# Side-chain changes in a nanobody directed at an acyl-CoA-binding protein

A small helical protein with charged and nonpolar side chains close together poses an awkward chemical problem. A binder gains by shielding hydrocarbon from water, but pays for any polar group that it buries without a partner. The target here was the acyl-CoA-binding protein of Deinococcus, and the binder was a nanobody of 121 residues. All structures and outcomes below were computed, and no affinity was measured.

Target sequence: MTSDIQAAFVRAQQDAQTLSKKPSNDVMLRLYALYKQGSGGDAGTERPGGFDFVGAAKYDAWDALRGKSTEDAQREYIELVRSLQAGS

Starting nanobody: QVQLVETGGGSVQAGDSLTLSCAASERILRRSVFGWYRQVPGKEREPVAALFQISGITNYADSVEGRFTISRDNAKNTMYLRMSSLKPEDTAVYYCAAIDITYEGIAIYYWGQGTQVTVSS

Predicted starting complex, target first:
Amino acid sequence: MTSDIQAAFVRAQQDAQTLSKKPSNDVMLRLYALYKQGSGGDAGTERPGGFDFVGAAKYDAWDALRGKSTEDAQREYIELVRSLQAGS
Amino acid sequence: QVQLVETGGGSVQAGDSLTLSCAASERILRRSVFGWYRQVPGKEREPVAALFQISGITNYADSVEGRFTISRDNAKNTMYLRMSSLKPEDTAVYYCAAIDITYEGIAIYYWGQGTQVTVSS
């Protein structure tokens, strides 16, 4: 049962919205990727084509975490948010 | 702040090749999308090629596919556009871009100043 980690994961999502300084774009994309992996596991087959840079970059960041368990992604997300809070 | 500088533009004949370079002022983030765009006066800037650094996937506009190749050299912090079999319709100002994606899904573009490519028939 991982309900304590899931509760912390939900809290970290809320905390990410209230950071005093906006993280770098690299960190922001990593937060997105960890959120997606922690919420729904591995990326599916829905990679946007063409020049949808936003959609493709977000998919690629998520897909790079393929194979990471949802629990590990949630832990990494929580730790990343906590480090951003401490550094701000 | 990332600053990008294009070089390698010039005037060439149809059928010639030309390689554009894009030097970045600092290390390019692995999660960024790298792109080349072009603009003909009076028209919107259009994407020509993209390199998705995380996946290594490249995409090209239909009009240049098979003729242009985007690549990078991370040690030199430089991106390239190799253009072969150039046509007069490839005449444009070419811009490189680094494209960061925010958590909110907003694209943040860092543009170079552009370099002119002119292809005579």
């Amino acid at each position: 049962m991982t309900s304590d980690i899931q509760a912390a994961f939900v809290r970290a999502q809320q905390d990410a919205q209230t950071l005093s300084k906006k993280p770098s774009n690299d960190v922001m994309l990593r937060l997105y990727a960890l959120y997606k992996q922690g919420s729904g596991g591995d990326a599916g087959t829905e990679r946007p084509g063409g020049f949808d840079f936003v959609g493709a970059a977000k998919y690629d960041a998520w897909d790079a975490l393929r194979g990471k368990s949802t629990e590990d992604a949630q832990r990494e997300y929580i730790e990343l948010v906590r480090s951003l809070q401490a550094g701000s | 702040q990332v600053q990008l500088v294009e070089t390698g533009g010039g005037s060439v004949q149809a059928g010639d090749s030309l390689t554009l370079s894009c030097a970045a002022s600092e290390r390019i983030l692995r999660r960024s999308v790298f792109g080349w765009y072009r603009q003909v006066p009076g028209k919107e800037r259009e994407p020509v090629a993209a390199l998705f650094q995380i996946s290594g996937i490249t995409n090209y506009a239909d009009s240049v596919e098979g003729r242009f190749t985007i690549s990078r050299d991370n040690a030199k912090n430089t991106m390239y556009l190799r253009m072969s079999s150039l046509k007069p319709e490839d005449t444009a100002v070419y811009y490189c871009a680094a494209i960061d994606i925010t958590y909110e899904g907003i694209a943040i573009y860092y543009w170079g100043q552009g370099t002119q490519v002119t292809v005579s028939s």

Numbering runs sequentially along each chain and follows no antibody scheme. Each design was made from, and compared with, the best sequence up to that point, called the parent sequence. The starting nanobody had no reliable modelled pose, so its contacts were unknown.

## N to L at position 59 and A to F at position 107

The first design replaced an amide in CDR2 and a methyl group in CDR3 with larger nonpolar side chains. Introducing these changes lowered the predicted affinity. No dependable pose emerged, and neither change could be singled out as the cause.

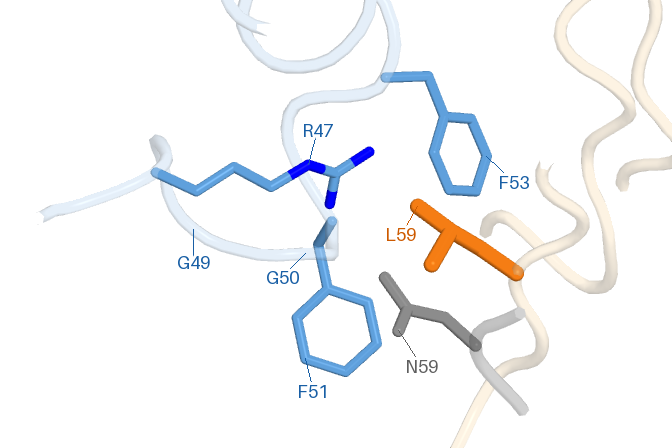
N to L at position 59 near target R47, G50 and F53, with the old side chain gray, the new one orange and target residues blue. Only one of the repeated predictions is pictured each time, with dashes for its possible hydrogen bonds; a bond that most other predictions lack is treated as absent in the text.

## G to I at position 105

This change put a branched side chain on a CDR3 glycine that had no assignable contacts. The design underperformed the parent sequence in predicted binding. Its pose remained uncertain, though isoleucine may have restricted a loop that relied on glycine's flexibility.

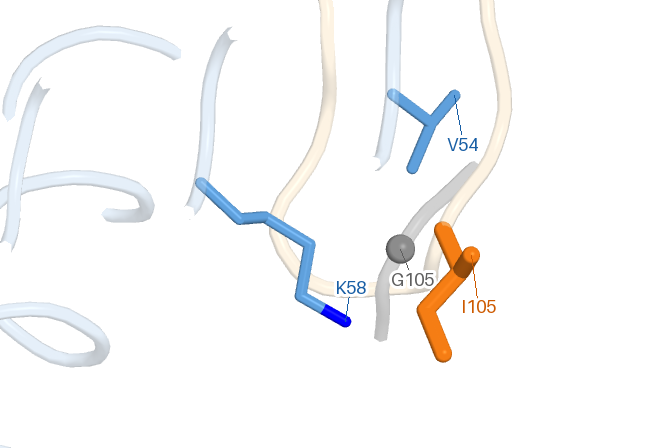
G to I at position 105, with target V54 and K58.

## L to Y at position 29 and Y to L at position 103

CDR1 gained an aromatic ring and CDR3 lost one, at positions with no known partners. Introduced into the parent sequence, the pair produced no net change in predicted binding. The pose stayed unresolved, and the changes were not kept.

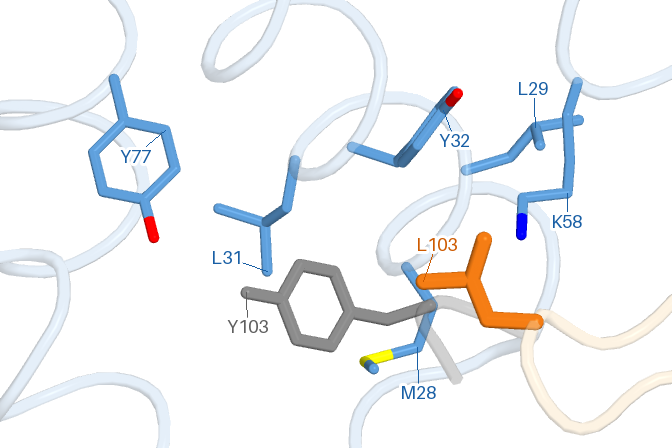
Y to L at position 103, with target M28, L29, L31 and Y32.

## I to L at position 54 and D to E at position 100

Both changes were conservative, shifting a branch in CDR2 and lengthening an acid in CDR3, again without known contacts. Introducing them left the predicted affinity about the same. No convincing pose appeared, and the starting sequence remained the parent.

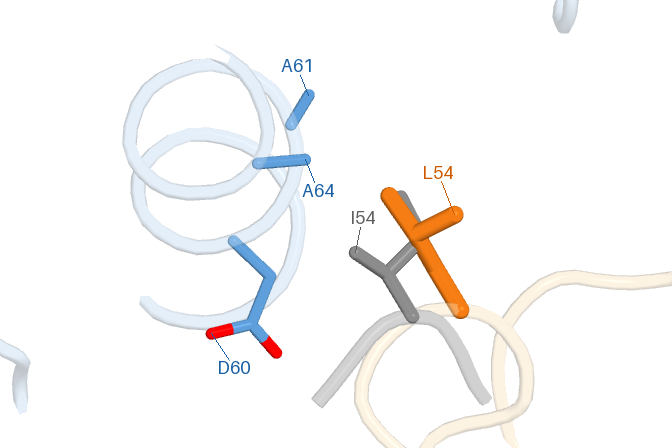
I to L at position 54, with target D60, A61 and A64.

## D to N at position 100 and E to F at position 104

These changes removed two negative charges from the still unplaced CDR3. In the prediction, the design fell short of the parent sequence. Either acid might have mattered, but there were no trustworthy contacts to explain the loss.

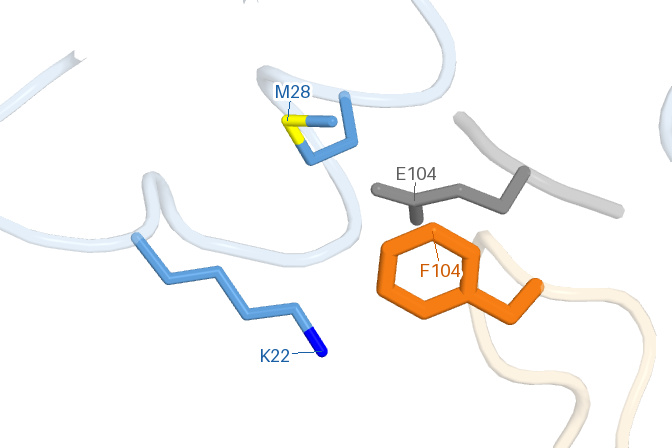
E to F at position 104, with target K22 and M28.

## T to D at position 102 and Y to F at position 109

Here CDR3 acquired an acid and lost a phenolic hydroxyl, at residues with no established partners. Together the changes produced a gain in predicted binding, and the design became the parent sequence.

A credible pose now appeared, with binder F109 against target F53 and binder D102 just grazing target K22 and N25. The plainer ring may have suited a nonpolar neighbour, and the acid the nearby lysine, but their contributions could not be separated.

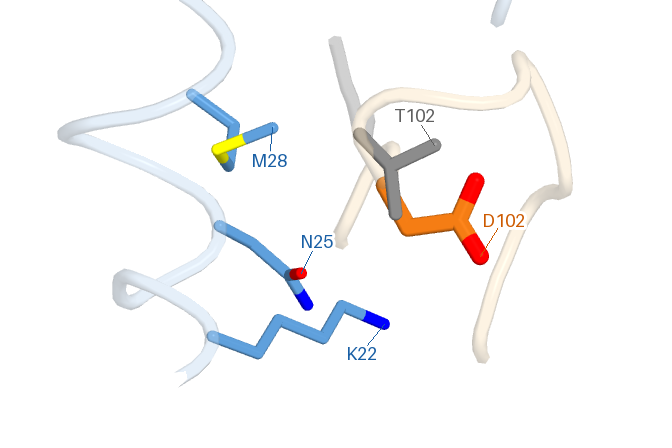
T to D at position 102, with target K22, N25 and M28.

## S to K at position 55 and I to M at position 108

Binder S55 lay against target D60 and hydrogen bonded to it, while binder I108 only brushed target N25. Introducing lysine and methionine lowered the predicted affinity.

K55 still touched target D60 and formed a salt bridge with target D63, but the hydrogen bond was gone, and M108 made no lasting contact. An exposed ion pair may have been poor compensation for the serine's bond, although the methionine could also have contributed.

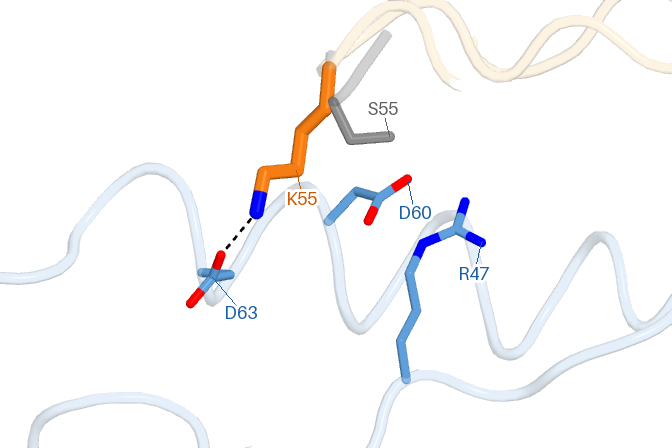
S to K at position 55, with target R47, D60 and D63.

## I to E at position 54 and I to W at position 57

In CDR2, I54 rested on target D60 and A61, and I57 on target R47. With both replaced, the design was predicted to bind less well than the parent sequence. It no longer had a well-defined pose. Glutamate beside target D60 could have been repelled, or tryptophan could have been too bulky.

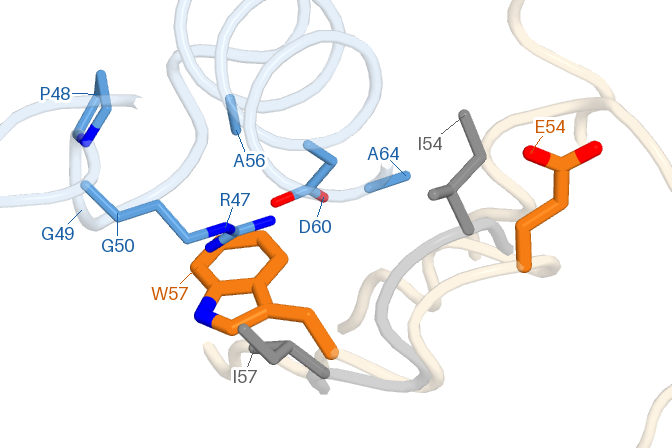
I to E at position 54 and I to W at position 57, overlaid on the parent's pose, with target R47, A56 and D60.

## I to R at position 99 and Y to F at position 103

Binder I99 packed against target F53, and binder Y103 against target M28. Introduced into the parent sequence, these changes produced a large loss in predicted binding, and the pose became uncertain. Placing a charge at a nonpolar contact seemed the likelier cause, but the loss of the hydroxyl was not tested alone.

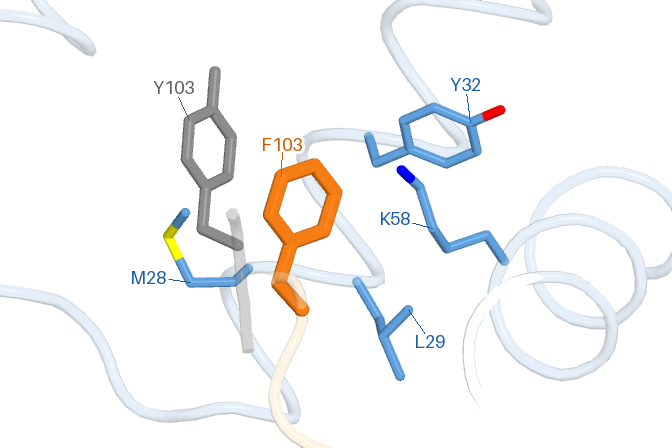
Y to F at position 103, with target M28, L29, Y32 and K58.

## F to L at position 34

F34, in CDR1, had no persistent contact with the target. Introducing leucine raised the predicted affinity, and the change was carried forward.

L34 made no steady contact either, and two others disappeared: binder A50 with target F53, and binder F52 with target R47. The contacts did not explain the gain, which may have come from altered packing within the nanobody.

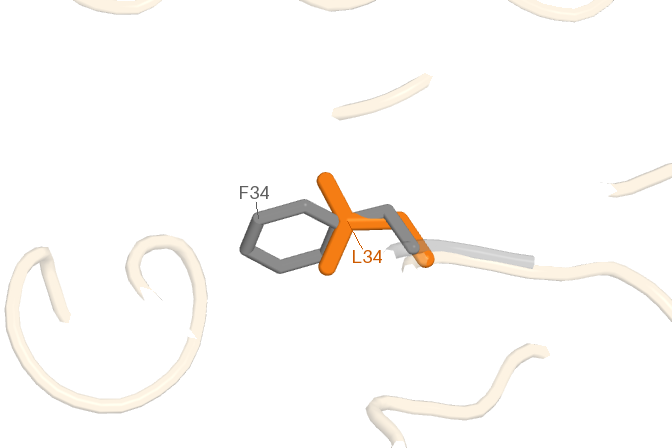
F to L at position 34, with no target residue close enough to be drawn.

## D to Y at position 100

Binder D100 sat against target N25 and hydrogen bonded to it. The tyrosine design fell far below the parent sequence in predicted binding and could not be placed reliably. The large ring probably could not reproduce the short carboxylate's bond. Glutamate had been tolerated here, but only alongside another change and before any pose was established.

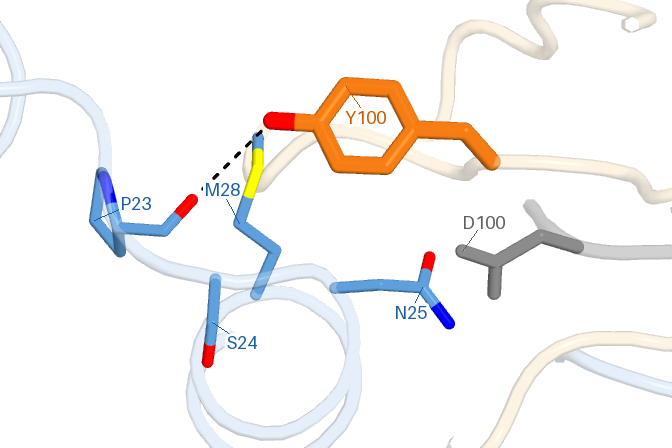
D to Y at position 100, with target P23, S24, N25 and M28.

## F to I at position 52 and Y to S at position 103

Binder F52 lay on target F53 and A56, and binder Y103 on target K22 and M28. Exchanging both rings for smaller side chains produced a large gain in predicted binding, giving a new parent sequence.

The pose shifted, bringing I52 onto target A56, A57 and D60, and S103 onto target L31. Binder P47 and A50 now met target F53, and binder N59 hydrogen bonded to target R47. Binder V33 and I99 left target F53, and A50 left target F51. Reduced bulk plausibly allowed a closer fit, although neither change was tested alone.

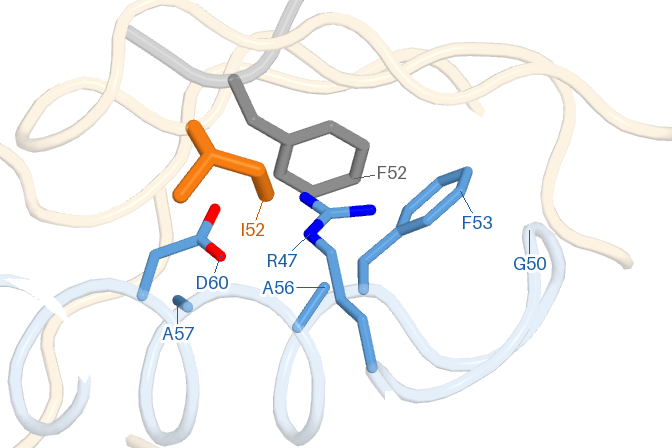
F to I at position 52, with target F53, A56, A57 and D60.

## D to E at position 102

Binder D102 made only glancing contact with target M28 and Y32. Introducing glutamate sharply lowered the predicted affinity and left the pose undetermined. Such light contacts did not account for the loss. Since the charge was unchanged, the shorter side chain may have helped to shape CDR3.

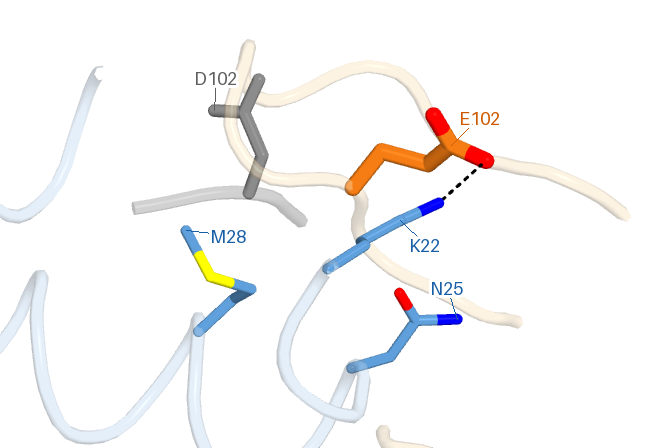
D to E at position 102, with target K22, N25 and M28.

## A to M at position 50 and S to W at position 103

Binder A50 touched target F53, and binder S103 touched target L31. With both enlarged, the design greatly underperformed the parent sequence in predicted binding.

The pose moved, with M50 on target F51 and F53 and W103 on target M28. Binder V33, I99 and A107 gained contact with target F53, while binder Y37 and P47 lost it, and the bond from binder N59 to target R47 broke. This partly reversed the earlier shift, suggesting that bulk at one or both positions obstructed the closer fit.

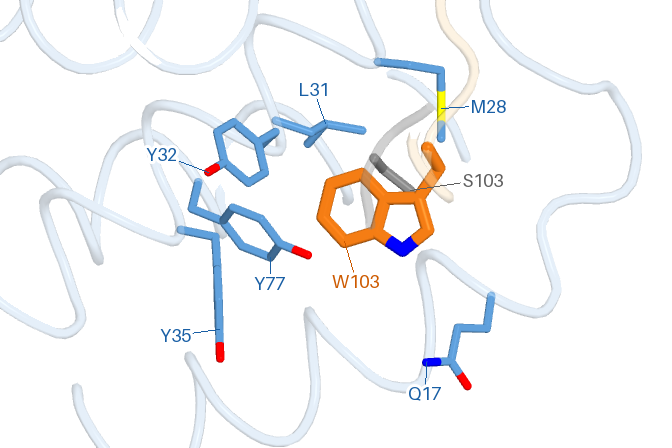
S to W at position 103, with target Q17, M28, L31 and Y32.

## G to D at position 105

The backbone of binder G105 hydrogen bonded to target K58. Introduced into the parent sequence, aspartate produced a large loss in predicted binding. No credible pose remained, despite the opposite charge nearby. Isoleucine had also fared worse here, so the loop probably needed glycine's small size or backbone freedom.

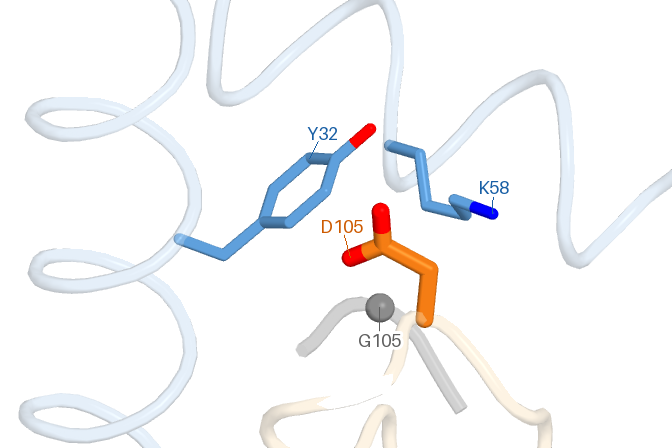
G to D at position 105, overlaid on the parent's pose, with target Y32 and K58.

## I to G at position 52 and D to Y at position 102

Binder I52 covered target A56, A57 and D60, while binder D102 lightly touched target M28 and Y32. Introducing the two changes greatly lowered the predicted affinity, and the pose was lost. Glycine removed a packing side chain and tyrosine replaced an acid already shown to be sensitive, so either might have sufficed.

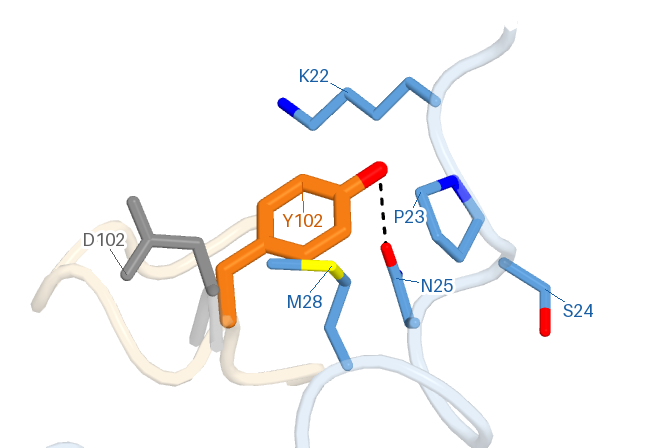
D to Y at position 102, with target K22, N25 and M28.

## The best design and what the target favored

The best design carried F to L at position 34, F to I at position 52, T to D at position 102, Y to S at position 103 and Y to F at position 109. It had a confidently modelled interface and was predicted to bind far better than the starting nanobody.

Final sequence: QVQLVETGGGSVQAGDSLTLSCAASERILRRSVLGWYRQVPGKEREPVAALIQISGITNYADSVEGRFTISRDNAKNTMYLRMSSLKPEDTAVYYCAAIDIDSEGIAIFYWGQGTQVTVSS

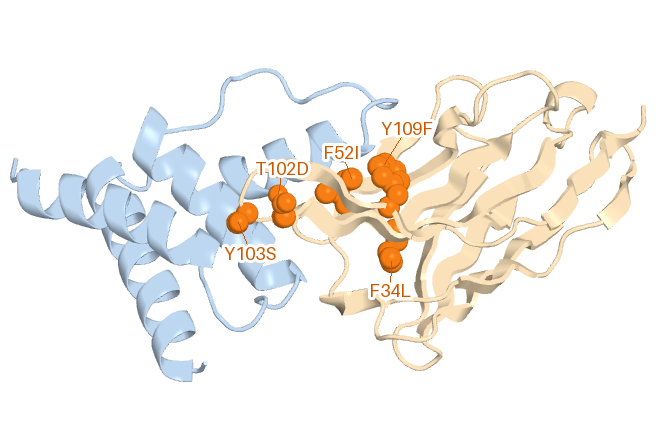
The final complex, with the target pale blue, the binder pale orange and side chains that differ from the start as orange spheres.

The predictions favored a nonpolar core around target F51, F53 and V54. Binder Y37, P47, A50 and N59 surrounded F53, binder P47 and A61 met F51, and binder A107 and F109 covered V54. Binder I52, I54 and I101 supplied branched aliphatic packing along the target helix from A56 to A61. Hydrogen bonds completed the interface, from binder S55 to target D60, N59 to target R47, D100 to target N25, E104 to target Q17, and the G105 backbone to target K58.

Single changes gave the firmest support, favoring leucine at binder position 34, aspartate at 100 and 102, and glycine at 105. Paired changes suggested, less securely, isoleucine at 52 and small residues at 50, 55 and 103. The predictions argued against extra bulk at these small residues, charges at nonpolar contacts, and trading an existing hydrogen bond for a possible salt bridge.